# Designing a minibinder for a RiboL-PSP-HEPN domain-containing protein

Our target was a RiboL-PSP-HEPN domain-containing protein from Bowmanella pacifica.

Target sequence: MYEAAESNEMAYLSLWAVLEKGLKIIEVVRKREELYEQVCAWKDYLDGQNNKQPSAIKSFSLQEPEKIPDVKVISGYMGGLPVVTEIMNTQSKNGSTKWRDRRNRIAHQAAPFGSNEKYEEFRDKICTGIDEMEKAIIDYET

Starting binder: MEDNFDKIDRTYRNMEDSLRQMEEIVDELESEDDEDDDESGEIRREMREYLDELMMDWRELRRINRRSVRDFYRDYRRRFRR

Here is the predicted structure of the unmutated complex.
């Protein structure tokens, strides 16, 4: 692809980037809250407010946010993201959805949309998933 | 230029480092007799300083992530929301 004006294929890849960053945002929230519990346990220990042993507090290991979050885990944490789950396939090893397959094929320039109607169908599905995540994140952070 | 997710990753690693320092300090406290209250008090104060850094970093993670949500979805809404 030469330096082109914004195409349907480039717009679709951009939408996938938004979708995946939304998943990353939720994964950061999930890990941040797990970490907060450990921080509070240490604070309570140092303040003499609980009788836990330091070694019991130390055994709570920290796990970094996943670079590519598992959509099943993310959906469960947020109380359900059915459209995102449909787009992403809950079993990445064994499946690809038509939306993910299209994204992958476009990235390799193998399967453009062929029509504006097809692009709009796929765009609208991804946008619905993004809107679903946005609402969930906003509801959770407030 | 570092984006918000790079800042999040760096902040999380700083939090891990602070937690490791606190764990080392706990090991020092458990291995020493408490015959010198000044030394024990200083060690606990050092641990408190690392805990304070951990709390600050946790608040920074929340701040950056809220900014990421706002900035990121604003461009999406402008471009793709009718």
């Amino acid at each position: 692809m030469y330096e082109a004006a914004e195409s349907n294929e480039m717009a679709y890849l951009s939408l996938w980037a938004v979708l995946e960053k939304g998943l990353k945002i939720i994964e950061v929230v999930r890990k941040r809250e797990e970490l907060y519990e450990q921080v509070c346990a240490w604070k309570d220990y140092l303040d003499g407010q609980n009788n836990k042993q330091p070694s019991a507090i130390k055994s709570f290991s920290l796990q970094e946010p996943e670079k590519i979050p598992d959509v099943k885990v993310i959906s469960g944490y947020m109380g359900g993201l059915p459209v995102v789950t449909e787009i992403m396939n809950t079993q990445s090893k064994n499946g690809s959805t038509k939306w993910r397959d299209r994204r992958n094929r476009i990235a390799h320039q193998a399967a453009p949309f062929g029509s504006n109607e097809k692009y709009e169908e796929f765009r609208d599905k991804i946008c619905t998933g993004i809107d679903e995540m946005e609402k969930a994140i906003i509801d959770y952070e407030t | 230029m570092e984006d918000n997710f790079d800042k999040i990753d760096r902040t999380y690693r700083n939090m891990e480092d602070s937690l490791r320092q606190m764990e080392e300090i706990v090991d020092e406290l458990e291995s020493e007799d408490d015959e010198d209250d000044d030394e024990s008090g200083e060690i606990r104060r050092e641990m408190r300083e690392y805990l304070d850094e951990l709390m600050m970093d946790w608040r920074e993670l929340r701040r950056i992530n809220r900014r990421s949500v706002r900035d990121f979805y604003r461009d999406y809404r402008r471009r793709f929301r009718r």

Every structure and binding outcome here was computed, not measured.

## The second helix

We began with E23D+R66Q+Y73T. Binder E23 grazed target W42, R66 formed a salt bridge with target E141, and Y73 rested on target I130 and E134. The result was predicted to bind far more loosely than the starting design, our incumbent. No reliable pose emerged, so we could not trace the damage.

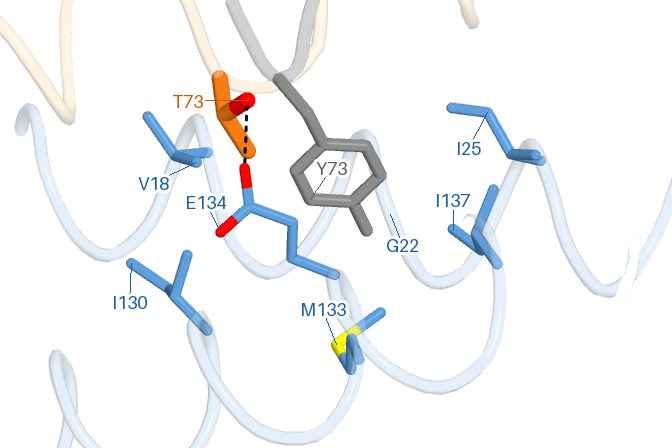
Y73T near target I130 and E134, with the old side chain gray, the new one orange and the target blue. Only one of the repeated predictions is pictured each time, with dashes for its possible hydrogen bonds; the description keeps to bonds found in a majority of the models.

Next came Y12F+R66H+Y76S. Y12 touched target L35, R66 paired with E141, and Y76 lay against the target's L15, V18 and I130, hydrogen-bonding to D131. Predicted engagement waned sharply, again without a trustworthy pose. Both steps removed R66, making it a suspect, though neither isolated it.

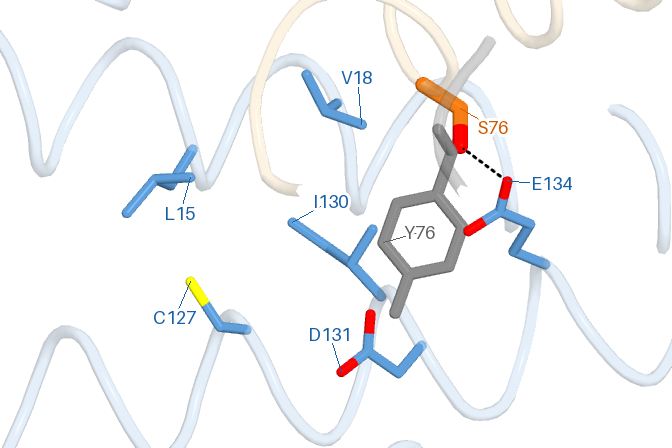
Y76S beside target L15, V18, I130 and D131.

## The first helix and neighboring contacts

In Y12F+E16R+V26D, Y12 started on target L35, E16 had no steady partner, and V26 touched target W42. The modelled interaction gained strength, and this became the incumbent. F12 nestled among target K31, R32, L35 and L62, while R16 reached target F60. D26 kept W42 and hydrogen-bonded to target Y45 and Q53, whose polar groups valine could not satisfy. Any of these replacements may have helped.

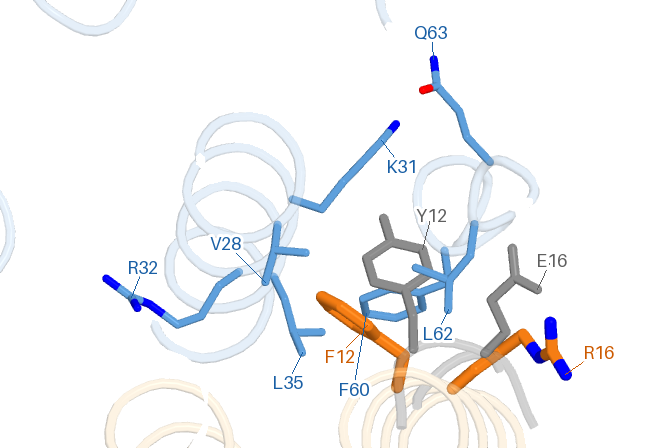
Y12F and E16R with target K31, L35, F60 and L62.

We then evaluated F5M+D9E+F72Y. On the target, F5 covered K21, K24 and V28, D9 brushed L62, and F72 met V18, K21 and I25. The variant was predicted to bind about as tightly as the incumbent, which stayed. M5 kept only K21, but E9 settled on L62 and Y72 hydrogen-bonded to the target backbone, perhaps compensating.

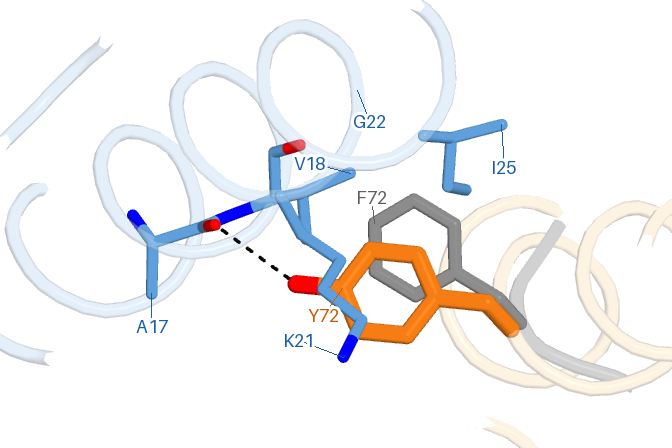
F72Y near target A17, V18 and K21.

F12Y+D27L+L61F altered F12 in its niche around target L35, D27, which hydrogen-bonded to target Q53, and L61 on target R32. Computed engagement persisted essentially unchanged, and we kept the incumbent. Y12 still touched L35, L27 leaned on Q53, and F61 stayed on R32. The D27 hydrogen bond looked dispensable.

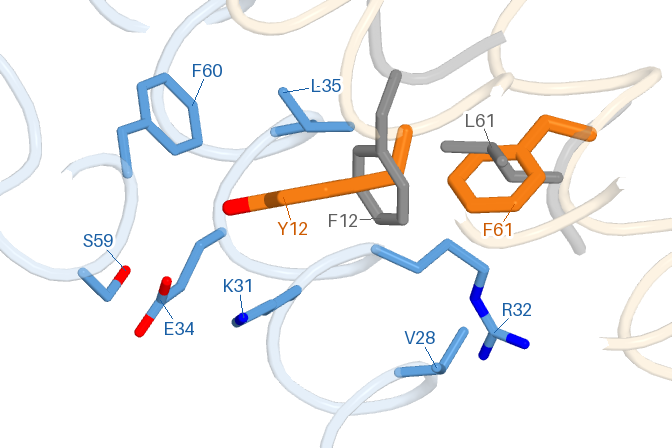
F12Y and L61F near target K31, R32 and L35.

With F12H+D26P+F72Y, we changed the rings on target L35 and V18, and the aspartate bonded to target Y45 and Q53. The predicted interaction lost strength against the incumbent. H12 retained only L35, Y72 held V18 and K21, and P26 had no steady contact. Histidine's polarity and proline's tendency to disrupt helices were both plausible causes.

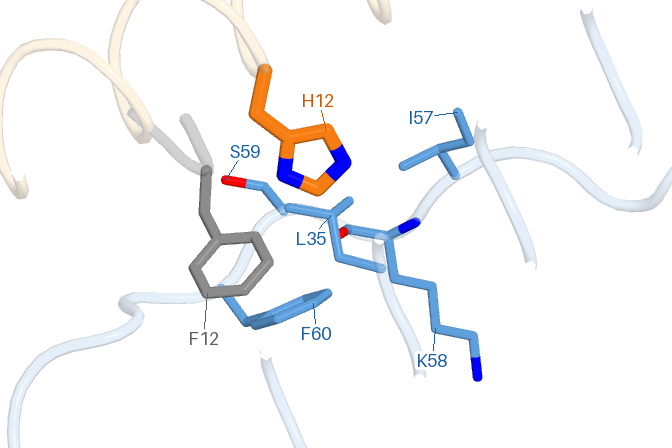
F12H near target L35 and F60, with the old binder laid onto the new pose.

Consider L19E+W58Q+L61Y. L19 touched target I57, L61 touched target R32, and W58 spanned target R32 and Y36, hydrogen-bonding to the R32 backbone. This binder was predicted to be far looser than the incumbent. E19 bonded to the I57 backbone and Y61 kept R32, but Q58 held only Y36. Losing the broad indole, or putting charge beside a hydrophobic residue, may have been costly.

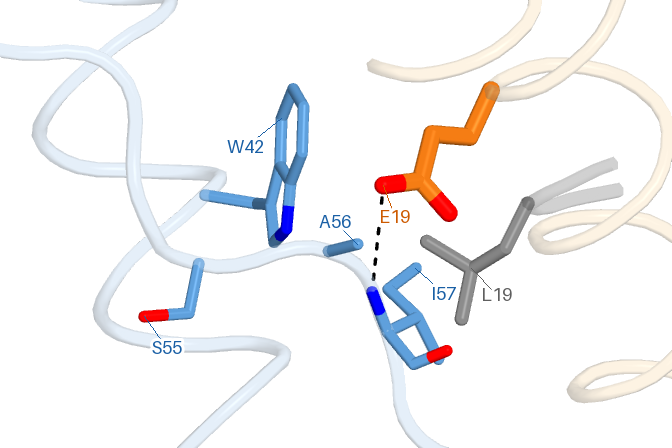
L19E near target A56 and I57, with the old binder laid onto the new pose.

## The ends of the interface

F12N+F72G+F80M replaced phenylalanines lying on target L35, on V18 and I25, and on A11 and L15, respectively. Predicted engagement fell steeply. The pose shifted, N12 and G72 had no lasting contacts, and M80 kept L15. Stripping away two aromatic surfaces was the likely explanation.

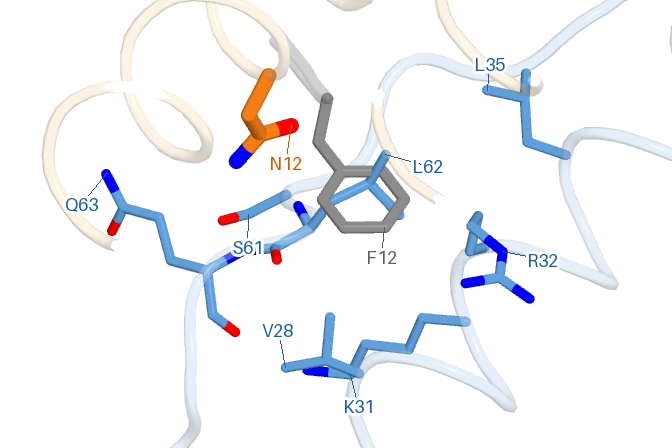
F12N near target K31, R32, L35 and L62.

The next step took F80M alone, at the loop position touching target A11 and L15. The computed interaction gained strength, giving us a new incumbent. M80 retained only L15, so the contacts did not explain the gain, though a flexible chain may fit better there. This also pointed to the other replacements as the previous step's problem.

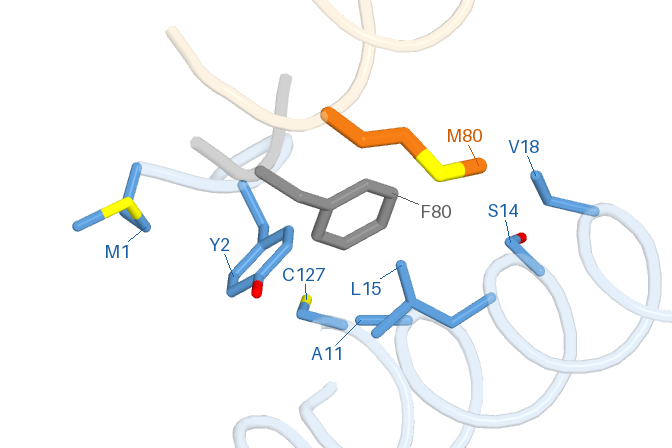
F80M near target A11, L15 and C127.

Then came M22L+E30K+Y73S. M22 lay on target W42, E30 had no regular partner, and Y73 rested on target E134. The result was predicted to bind more tightly and became the incumbent. L22 kept W42, K30 grazed target Y45 and Q53, and S73 hydrogen-bonded to E134. A small hydroxyl side chain plausibly suited that carboxylate, although the credit could not be divided.

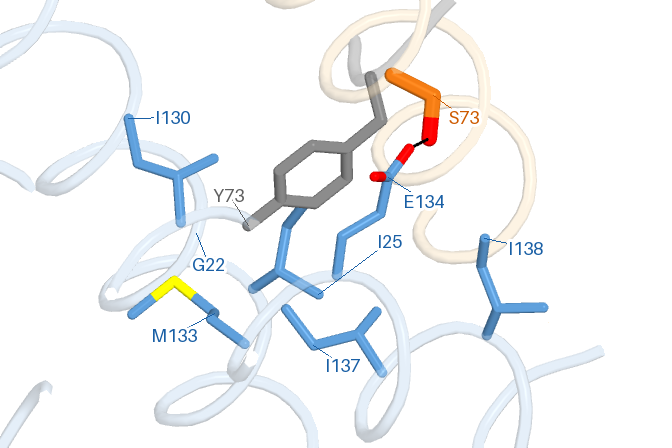
Y73S near target I130, E134 and I137.

F12L+L22D+D26N involved F12 on target K31, L35 and L62, L22 on target W42, and D26 on target W42, Y45 and Q53. Modelled engagement waned greatly. The binder shifted, leaving L12 on target V39, D22 on target F60 and N26 without a steady partner. Losing the ring at 12, or placing charge against tryptophan, could have dislodged it.

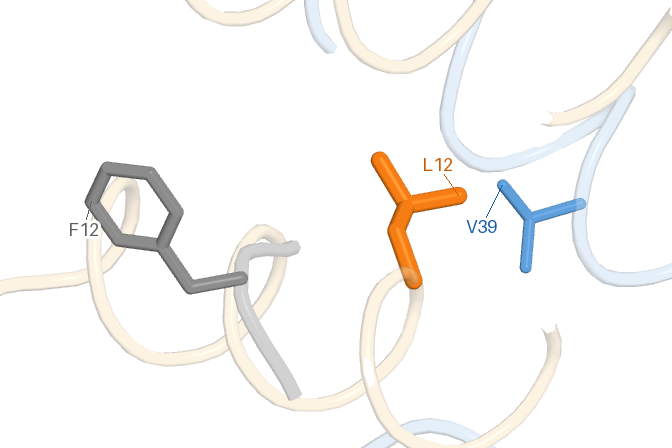
F12L and target V39, with the old binder laid onto the new pose.

## Around target F60, W42 and I130

We turned to R16F+R62Q+Y76I. R16 touched target F60 and L62, R62 touched target R32, and Y76 covered the target's L15, V18 and I130 while hydrogen-bonding to C127 and D131. The interaction roughly kept its predicted strength, and the incumbent stood. F16 moved toward target I57, Q62 kept R32, and I76 lay on target I130 and E134. Tyrosine's hydrogen bonds were apparently not essential.

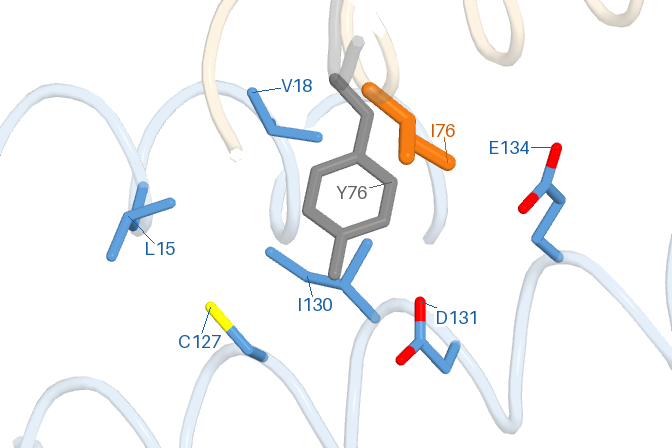
Y76I near target I130, D131 and E134.

L19F changed a leucine now resting on target Q38. The variant was predicted to be about as tight a binder as the incumbent and was set aside. The ring also reached target V39, W42 and F60. Notice that more contact brought no evident gain.

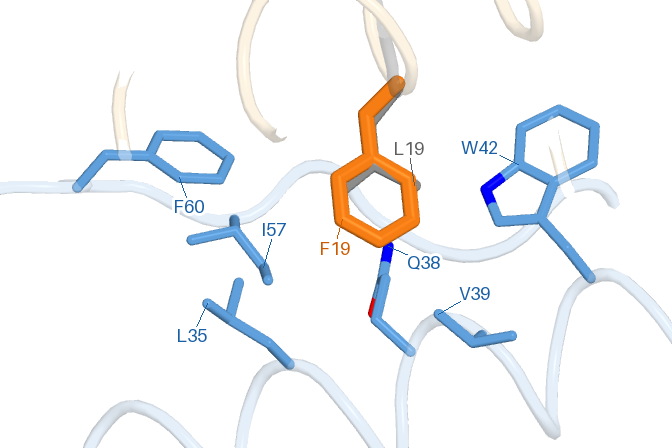
L19F among target Q38, V39, W42 and F60.

In M47Q, the original methionine lay across target W42 and L46. Computed engagement held steady, as did the incumbent. Q47 kept L46 but left W42, suggesting that this position tolerated a polar side chain of similar length.

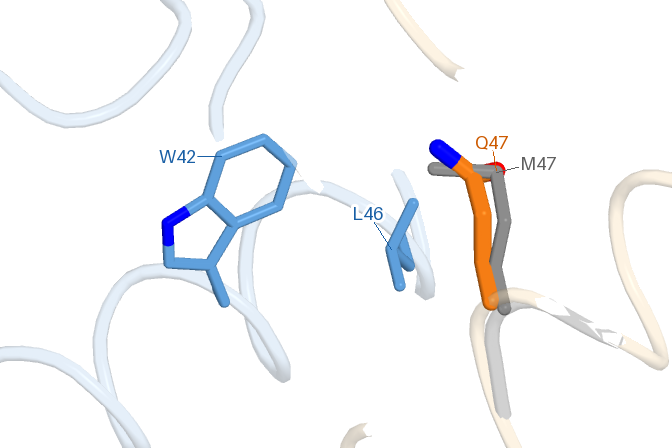
M47Q beside target W42 and L46.

R16Q+Y76F+R79Q covered R16 on target F60 and L62, Y76 with its bonds to target C127 and D131, and R79, hydrogen-bonded to target S14. The modelled interaction about matched the incumbent, which remained. On the target, Q16 kept F60, F76 touched I130 and D131, and Q79 met L15. Packing again seemed able to stand in for hydrogen bonds.

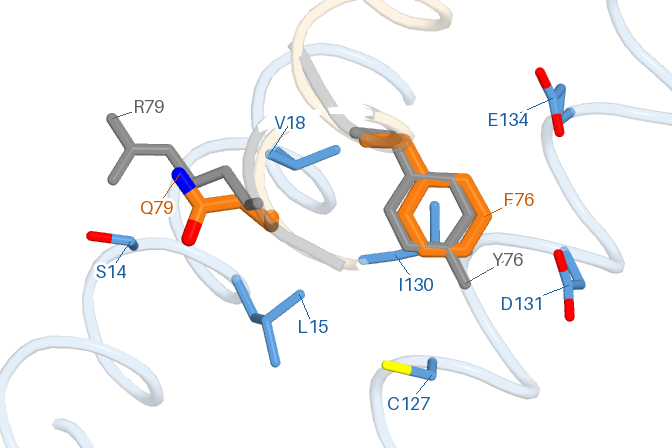
Y76F and R79Q near target S14, L15, I130 and D131.

For R16Q+L19M+D26N, R16 began on target F60 and L62, L19 on target Q38, and D26 bonded to target Y45 and Q53. This binder was predicted to be about as tight as the incumbent, so we did not adopt it. Q16 touched target S59, M19 added target V39 and I57, and N26 preserved aspartate's contacts. Position 26 apparently needed no charge.

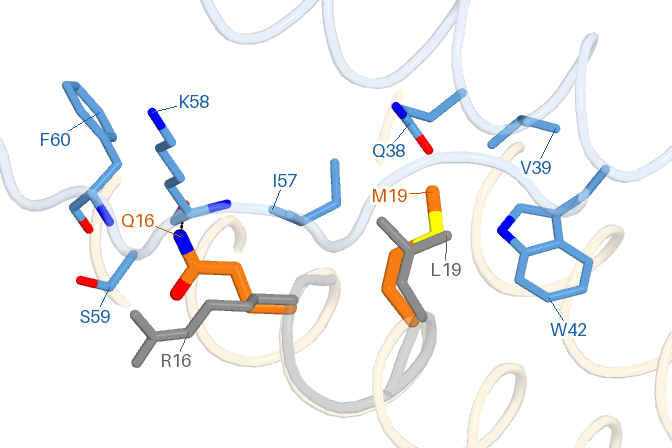
L19M and R16Q near target Q38, V39, I57 and S59.

## Along both helices

F12E+L51Y+Y76L replaced F12 on target K31, L35 and L62, L51 on target W42, K43 and L46, and Y76 on the patch around target I130. Predicted engagement waned, and the pose shifted. E12 formed a salt bridge with K31 but lost both leucines, Y51 traded W42 for target V39, and L76 lay on target I130 and E134. The salt bridge may have been a poor substitute for aromatic packing.

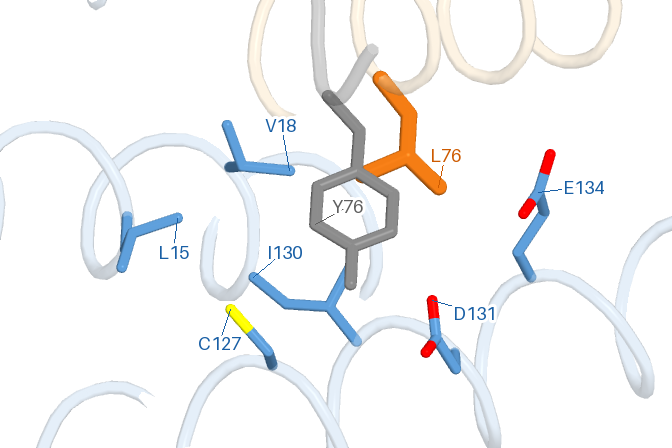
Y76L near target V18, I130 and E134.

In K30E+M56R+M80V, K30 only brushed target Y45 and Q53, M56 had no steady partner, and M80 touched target L15 and C127. The interaction kept roughly its computed strength, leaving the incumbent in place. E30 remained marginal, R56 found no partner, and V80 just grazed C127. These positions seemed peripheral enough to tolerate change.

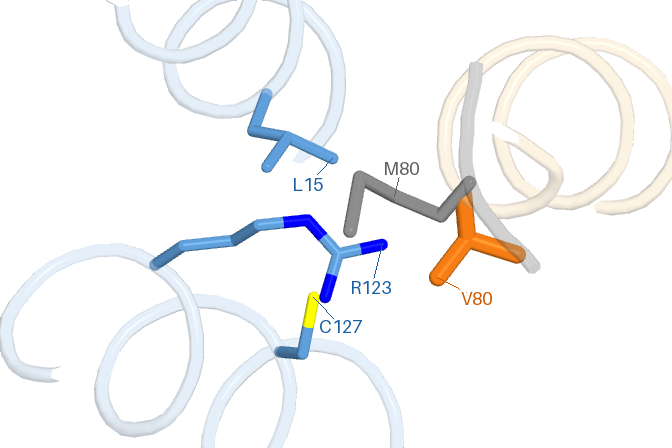
M80V near target L15, R123 and C127.

Now take D27N+K30A+F72E. D27 bonded to target Q53, K30 skimmed target Y45 and Q53, and F72 sat among target residues including V18, I25, I130 and M133. The variant was predicted to bind far more loosely than the incumbent, with no dependable pose. Since positions 27 and 30 had tolerated other replacements, the likeliest cause was a carboxylate in that largely hydrophobic pocket.

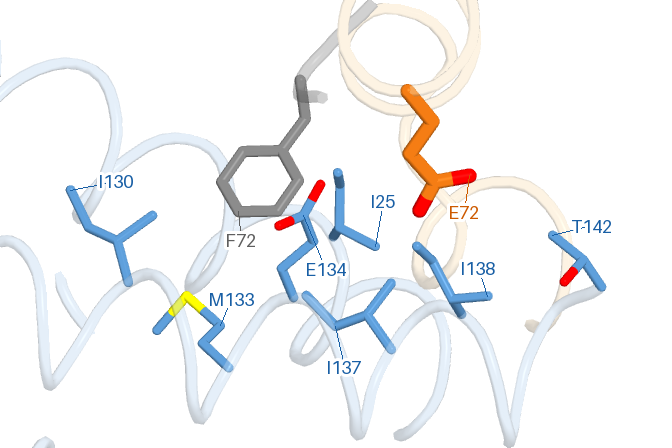
F72E near target I25, I130 and M133, with the variant laid onto the earlier design's pose.

## What the target wants

The best design carried Y12F+E16R+M22L+V26D+E30K+Y73S+F80M and was predicted to bind far better than the start.

Final binder: MEDNFDKIDRTFRNMRDSLRQLEEIDDELKSEDDEDDDESGEIRREMREYLDELMMDWRELRRINRRSVRDFSRDYRRRMRR

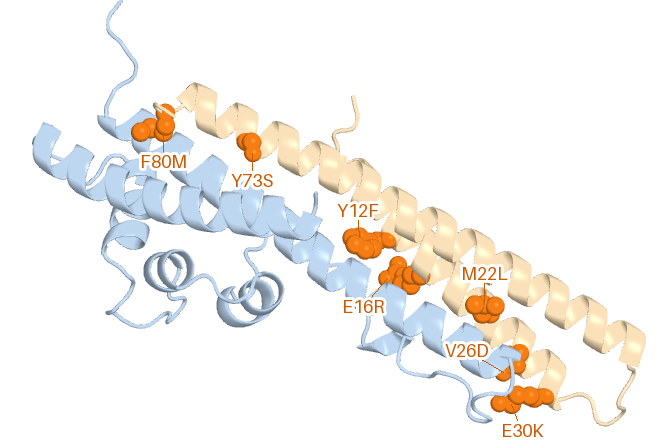
The final complex, with the target pale blue, the binder pale orange and side chains that differ from the start as orange spheres.

The predictions favored phenylalanine or tyrosine at binder position 12, against target L35, and at 72, against target V18 and K21. They also favored keeping hydrophobic residues at 22 and 51 on target W42, tryptophan at 58 across target R32 and Y36, and arginine at 66 by target E141, although none of these was tested alone.

Among polar contacts, the models favored aspartate or asparagine at 26 for target Y45 and Q53, and serine at 73 for target E134. Position 76 accepted tyrosine, phenylalanine or isoleucine against target I130, and methionine beat phenylalanine at 80. Positions 16, 30 and 47 were permissive, and 19 accepted several hydrophobic side chains.

What the predictions argued against was giving up the rings at 12 and 72, putting proline at 26, or introducing acidic side chains into hydrophobic contacts.